The target was a DNA-binding response regulator of the LuxR family, from Alphaproteobacteria.

Target sequence: MALEKLISIIDDDDSLRVALVGLVRSLGYRASGFSSAEEFLAAGGGAGSACVVTDIQMPGLSGIELKQRLVEGGCHAPVIMITARNEADLHERARASGAHCVLKKPFAPDALIDCLERALAS

Starting minibinder sequence: SLEELIQAELEALEAEQDGLAERIRKEKKDDDEAIDILEALLKKFKAFKKANPGNKVAQIDFLGFVIHMSKVILN

Co-folded model of the target and the binder:
Amino acid sequence: MALEKLISIIDDDDSLRVALVGLVRSLGYRASGFSSAEEFLAAGGGAGSACVVTDIQMPGLSGIELKQRLVEGGCHAPVIMITARNEADLHERARASGAHCVLKKPFAPDALIDCLERALAS
Amino acid sequence: SLEELIQAELEALEAEQDGLAERIRKEKKDDDEAIDILEALLKKFKAFKKANPGNKVAQIDFLGFVIHMSKVILN
Repeated sequence: MALEKLISIIDDDDSLRVALVGLVRSLGYRASGFSSAEEFLAAGGGAGSACVVTDIQMPGLSGIELKQRLVEGGCHAPVIMITARNEADLHERARASGAHCVLKKPFAPDALIDCLERALAS
Repeated sequence: SLEELIQAELEALEAEQDGLAERIRKEKKDDDEAIDILEALLKKFKAFKKANPGNKVAQIDFLGFVIHMSKVILN
């Protein structure tokens, strides 16, 4: 309980956000979901997050822009980014932004689990 | 009872997933990537259930992710 890491999940797709929170909790982590980057930043941003999982394409700030804001604010929590199928340009931009992992939908749970374990190992 | 309601929800979600899997196998049979992802989702859920037999809430949460990704495959 006291040692459980918090994973913050940002996605404007309500269905995917709930699914991701559920998956992360089923693995034994704490999880908080946010419907936008702005909502997450207003709630304190990444200050308490061991890892941030964010969709790239969102209304308002994109996941790439969110990462830039977190770094500028002194948060260096690893960021895992999720992109839609057929978004090769966004995938490359996310990788170039320094995202810890970039996952293309649809993906099996192992892809996120492996990303989380690598992100949290350090 | 609460346990009975949780079990009923899990069974309903498993039935929904079975239907999605059947649709994917028929509609995406020539899409090797789609079939591979479906089978990985199903295999991982089966392993999760075996590892967590008494934690039906966690199984529901895990299965919710599997269902969501199955719907993405169909789109």

All structures and binding outcomes described here were computed by a model, and none was measured.

The first trial made M69->I in the binder's helix 3, where the methionine lay against target loop residues P106 and F107. The mutation was predicted to be deleterious. Isoleucine reached only P106, and binder H68 lost its hydrogen bond to target S15. The shorter, branched side chain probably could not follow the loop as flexible methionine did.

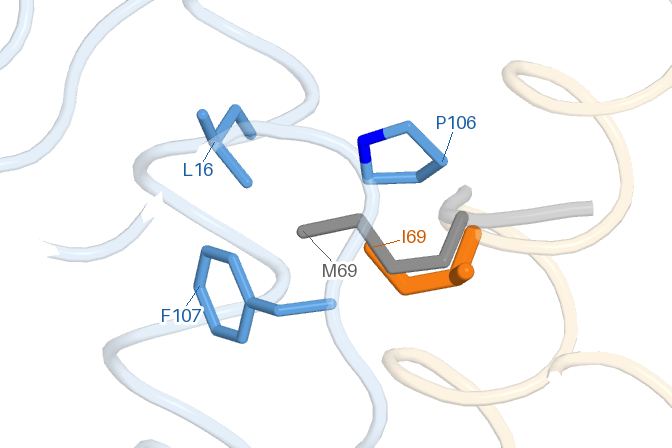
M69->I near target L16, P106 and F107, with the old side chain gray, the new one orange and target residues blue. These views use one predicted model apiece and draw its polar contacts as dashes; a bond that most other predictions lack is treated as absent in the text.

D61->N/F62->Q/F65->Y changed three helix 3 residues: D61 touched target G22, F62 touched L23, S26 and P109, and F65 sat among A19, L20, L23, F107 and P109. By the model, this variant was far less likely to bind. It could not be placed reliably, perhaps because polar groups suited this largely hydrophobic patch poorly.

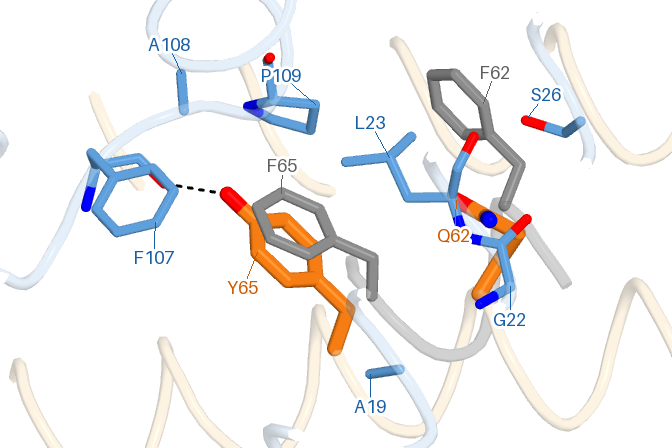
F62->Q/F65->Y beside target A19, L23, S26, F107 and P109.

In G64->D/H68->S, the original glycine grazed target A19, while the histidine hydrogen-bonded to S15 and rested on L16 and A19. The pair was predicted to be strongly deleterious. Serine hardly reached that target helix, and binder F65 lost contact with A19. Either reduced packing or a charge beside A19 could have been responsible.

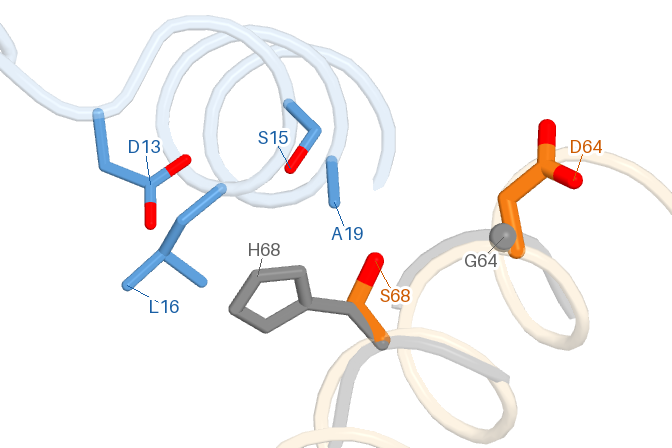
G64->D/H68->S facing target S15, L16 and A19.

Trial 4 made F65->Y alone, adding a hydroxyl to the ring between the target's A19–L23 stretch and F107. Binding became far less likely, by the model. Tyrosine kept the ring's contacts and hydrogen-bonded to the F107 backbone, but binder L41, A58 and H68 each lost a contact. Accommodating the hydroxyl apparently cost more than the bond returned.

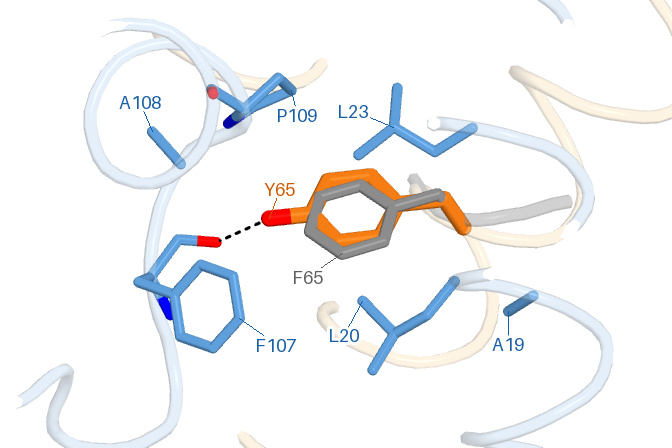
F65->Y among target A19, L20, L23, F107 and P109.

M69->F put a ring in place of the methionine on target P106 and F107. This was predicted to be strongly deleterious. No dependable bound arrangement emerged, so contacts could not explain the result, though a rigid ring may have fitted poorly.

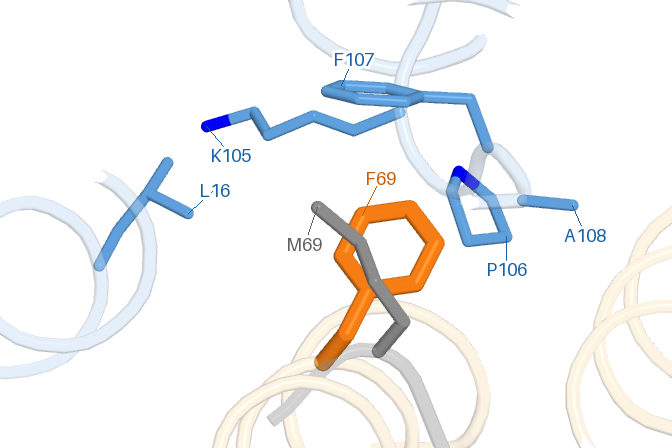
M69->F laid onto the earlier design's pose, near target L16, P106 and F107.

D32->P/A40->R altered the binder's helix 2, where D32 had no lasting target contact and A40 just brushed target A108. The combination was predicted to be beneficial and became the best design so far. Arginine lay against A108 and formed a salt bridge with target D110, replacing the one from binder K44. Its reach plausibly helped, although the proline's contribution was not separated.

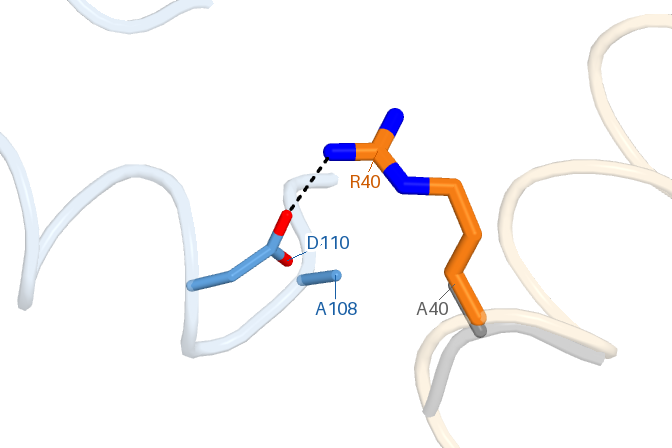
A40->R next to target A108 and D110.

On that background, N75->Q lengthened the binder's terminal residue, which had no consistent partner on the target. The mutation was predicted to be neutral and was not kept. Glutamine found no partner either, which probably explained the result.

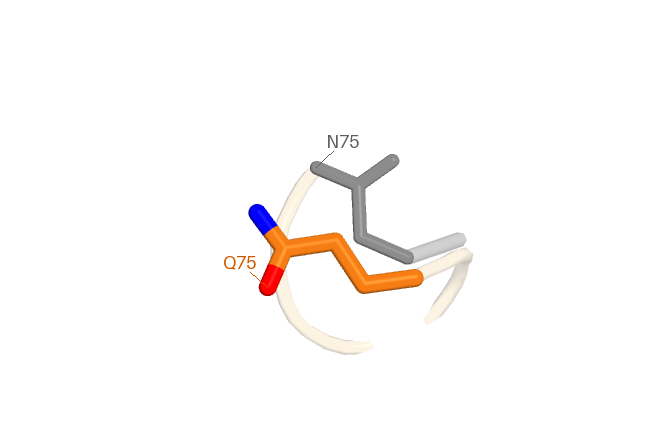
N75->Q, with no target residue close enough to draw.

Trial 8 was A58->N/F62->W/H68->F. The alanine had touched target S26, the phenylalanine L23 and P109, and the histidine S15, L16 and A19. By the model, the variant was less likely to bind than the best design so far. Tryptophan additionally reached target L27 and I113, but binder position 68 lost its hydrogen bond and its A19 contact. Those losses or crowding may have outweighed the added packing.

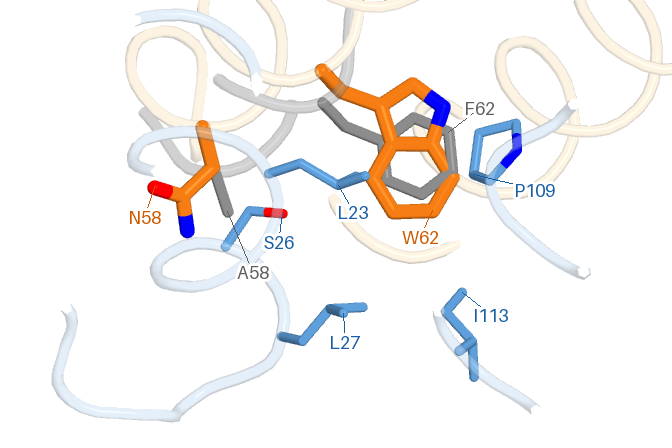
A58->N/F62->W near target L23, S26, L27, P109 and I113.

F62->V shrank the side chain spanning target L23 and P109. This single mutation was predicted to be strongly deleterious. Valine only skimmed L23 and S26, and binder A58 and H68 also lost contacts, suggesting that the site needed a larger side chain to bridge the target's helices.

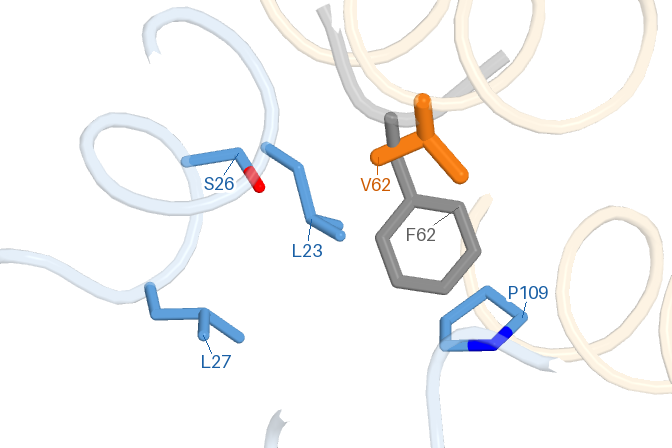
F62->V opposite target L23, S26 and P109.

K44->H/F48->W/V72->S replaced a lysine on target P109 and D110, a phenylalanine on S26 and a valine on P106. The model made this variant less likely to bind. Histidine and tryptophan kept their predecessors' partners, while serine scarcely met P106. Weaker packing there was one possible cause, but no mutation was isolated.

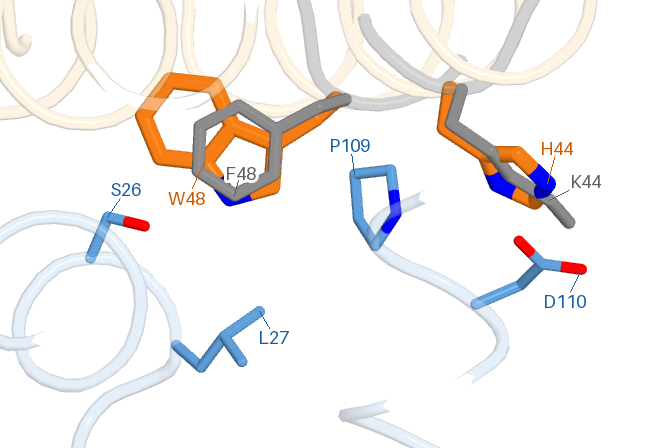
K44->H/F48->W beside target S26, P109 and D110.

In trial 11, D61->R/F62->I changed the residues lying on target G22 and on L23 and P109, respectively. Together they were predicted to be strongly deleterious. Arginine brought its positive charge near target R25, and isoleucine touched only S26. Repulsion and loss of the bridging ring could both have contributed.

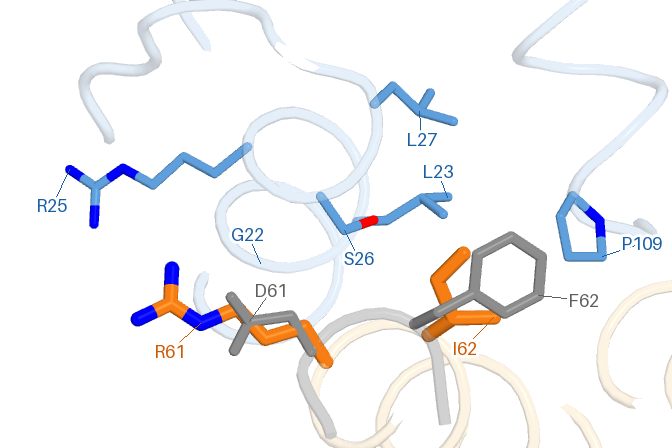
D61->R/F62->I facing target G22, L23, R25, S26 and P109.

I37->T/R40->D/F62->D replaced the isoleucine on target P106, the arginine paired with D110 and the ring on L23 and P109. The resulting design was far less likely to bind, by the model, and had no reliable placement. Carboxylates were probably ill suited both near acidic D110 and against the hydrophobic patch.

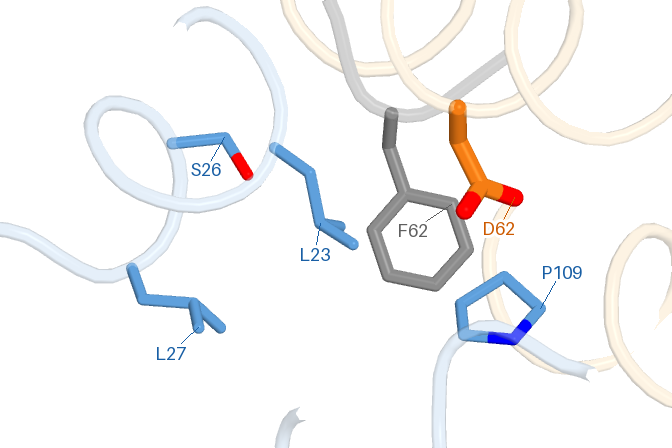
F62->D near target L23, S26, L27 and P109.

E33->K/R40->P changed a glutamate with no stable target contact and the arginine on target A108 and D110. The pair was predicted to be strongly deleterious. The new lysine grazed the like-charged target R85, and proline gave up the D110 salt bridge, although binder K44 regained its own. Proline may also have distorted the middle of helix 2.

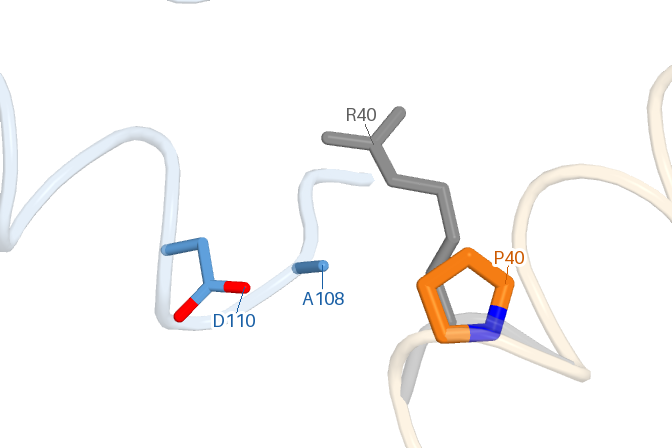
R40->P beside target A108 and D110.

H68->F/I73->F substituted rings for the histidine on target S15, L16 and A19 and the isoleucine on P106. By the model, binding was far less likely. Both rings kept those partners, but the S15 hydrogen bond disappeared and binder I37 came off P106, possibly because the added bulk disturbed the fit.

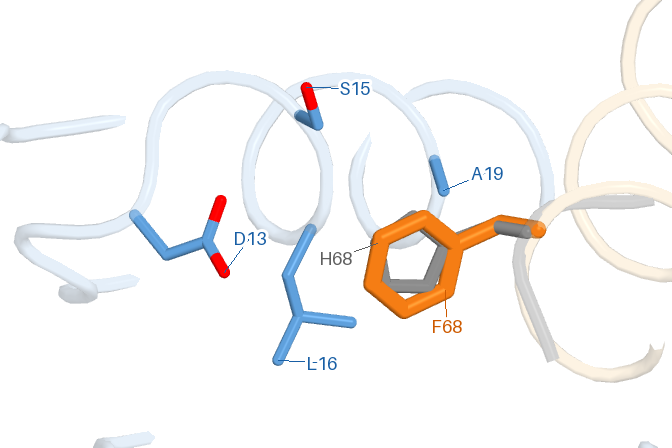
H68->F against target S15, L16 and A19.

Trial 15 made A47->E/H68->V/V72->E. The alanine had no regular target contact, the histidine hydrogen-bonded to target S15, and the valine touched P106. The set was predicted to be beneficial and was carried forward as the best design so far. Binder V68 rested on target L16 and A19 without the hydrogen bond, E47 made no steady contact, and E72 kept P106 while approaching the like-charged target D13. Compact hydrophobic packing at position 68 was a plausible source of the gain.

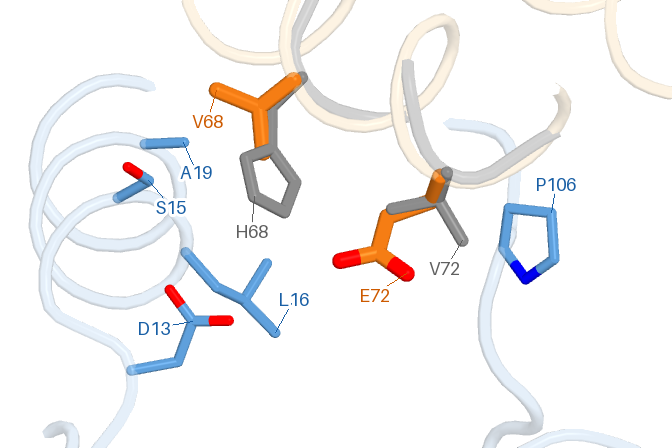
H68->V/V72->E near target D13, L16, A19 and P106.

E72->V then reverted the glutamate beside target P106 and D13. The reversion was predicted to be neutral, so E72 stayed. Valine kept P106 without the charge conflict, while binder L41 and M69 each lost a contact. The preceding gain therefore probably came from position 68 or 47.

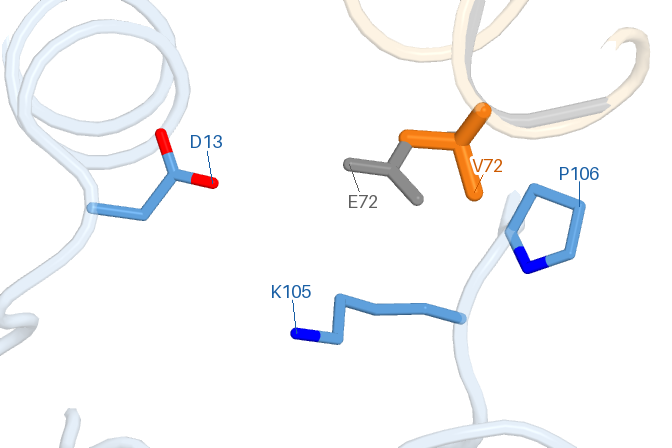
E72->V beside target D13, K105 and P106.

K44->N shortened the helix 2 residue lying on target P109 and D110. This variant was more likely to bind, by the model, and became the best design so far. Asparagine retained both contacts and hydrogen-bonded to the backbone and side chain of D110. Its short amide seemed well suited to the start of this target helix, where backbone groups often lack partners.

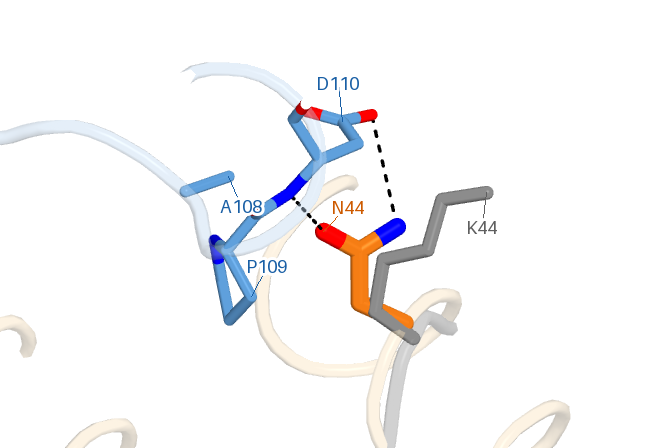
K44->N next to target A108, P109 and D110.

In E33->D/I37->L/R40->I, the glutamate had by now formed a salt bridge with target R85, the isoleucine touched P106, and the arginine paired with D110. The combination was predicted to be neutral and was not adopted. Both salt bridges vanished, but leucine spread across target P106, F107 and A108, and the new isoleucine met A108. Added packing may have offset the lost charge pairs.

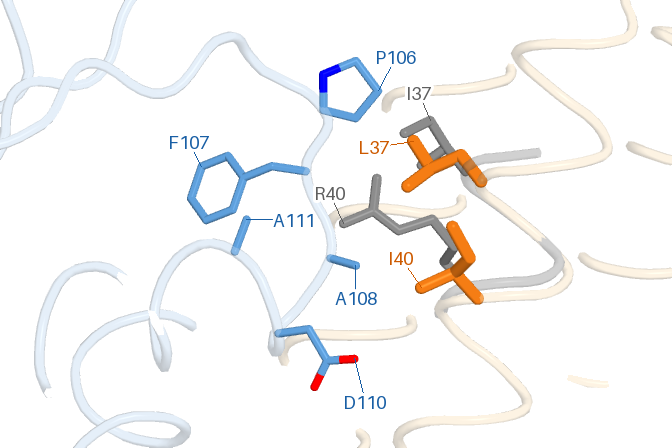
I37->L/R40->I along target P106, F107, A108 and D110.

F48->Q/M69->W replaced the ring on target S26 and the methionine on P106 and F107. It was predicted to be strongly deleterious. Glutamine hardly reached S26, while tryptophan added target L16 and a hydrogen bond to the F107 backbone, and binder L41 moved from target A108 to P109. As with M69->F, a ring may have fitted poorly, though the loss at position 48 could also have mattered.

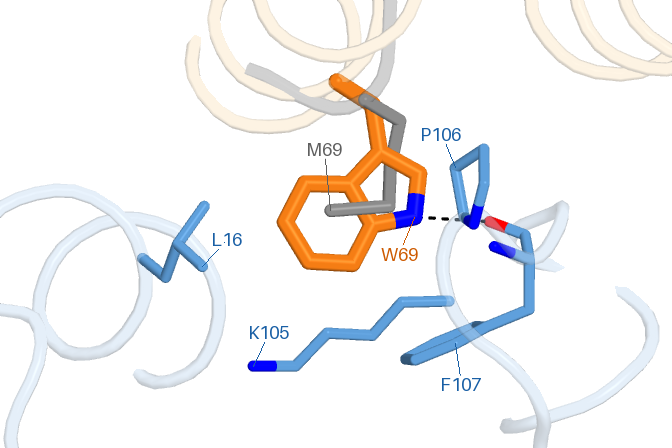
M69->W among target L16, P106 and F107.

The best design overall came from trial 17 and carried D32->P/A40->R/K44->N/A47->E/H68->V/V72->E. By the model, it was far more likely to bind than the start.

Final sequence: SLEELIQAELEALEAEQDGLAERIRKEKKDDPEAIDILERLLKNFKEFKKANPGNKVAQIDFLGFVIVMSKEILN

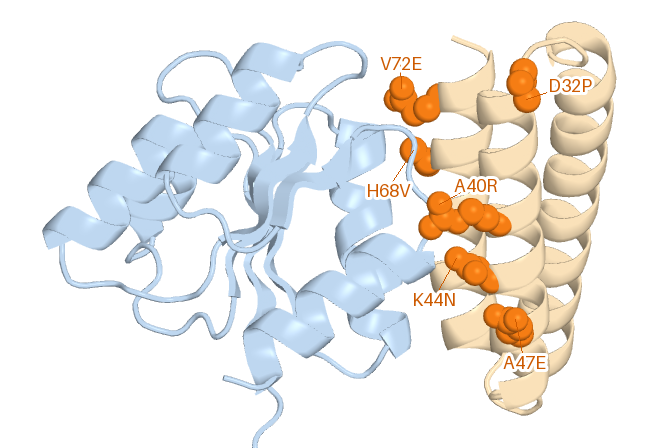
The final complex, with the target pale blue, the binder pale orange and side chains differing from the start shown as orange spheres.

For this target, the predictions favored a closely fitted hydrophobic face on binder helix 3: phenylalanine at 62 across target L23 and P109, phenylalanine at 65 between the A19–L23 stretch and F107, and flexible methionine at 69 on P106 and F107. Compact valine at 68 appeared to suit target L16 and A19, though it was never tested alone. On helix 2, they favored asparagine at 44 for hydrogen bonds to target D110, while binder positions 33, 37 and 40 could together trade salt bridges for packing. Position 72 accepted valine or glutamate.

The predictions argued against a small side chain at binder position 62, a hydroxyl on the ring at 65, and branched or aromatic residues at 69. Less certainly, since these mutations came in groups, they disfavored polar residues at 62, serine or phenylalanine at 68, proline or aspartate at 40, and positive charge near target R25.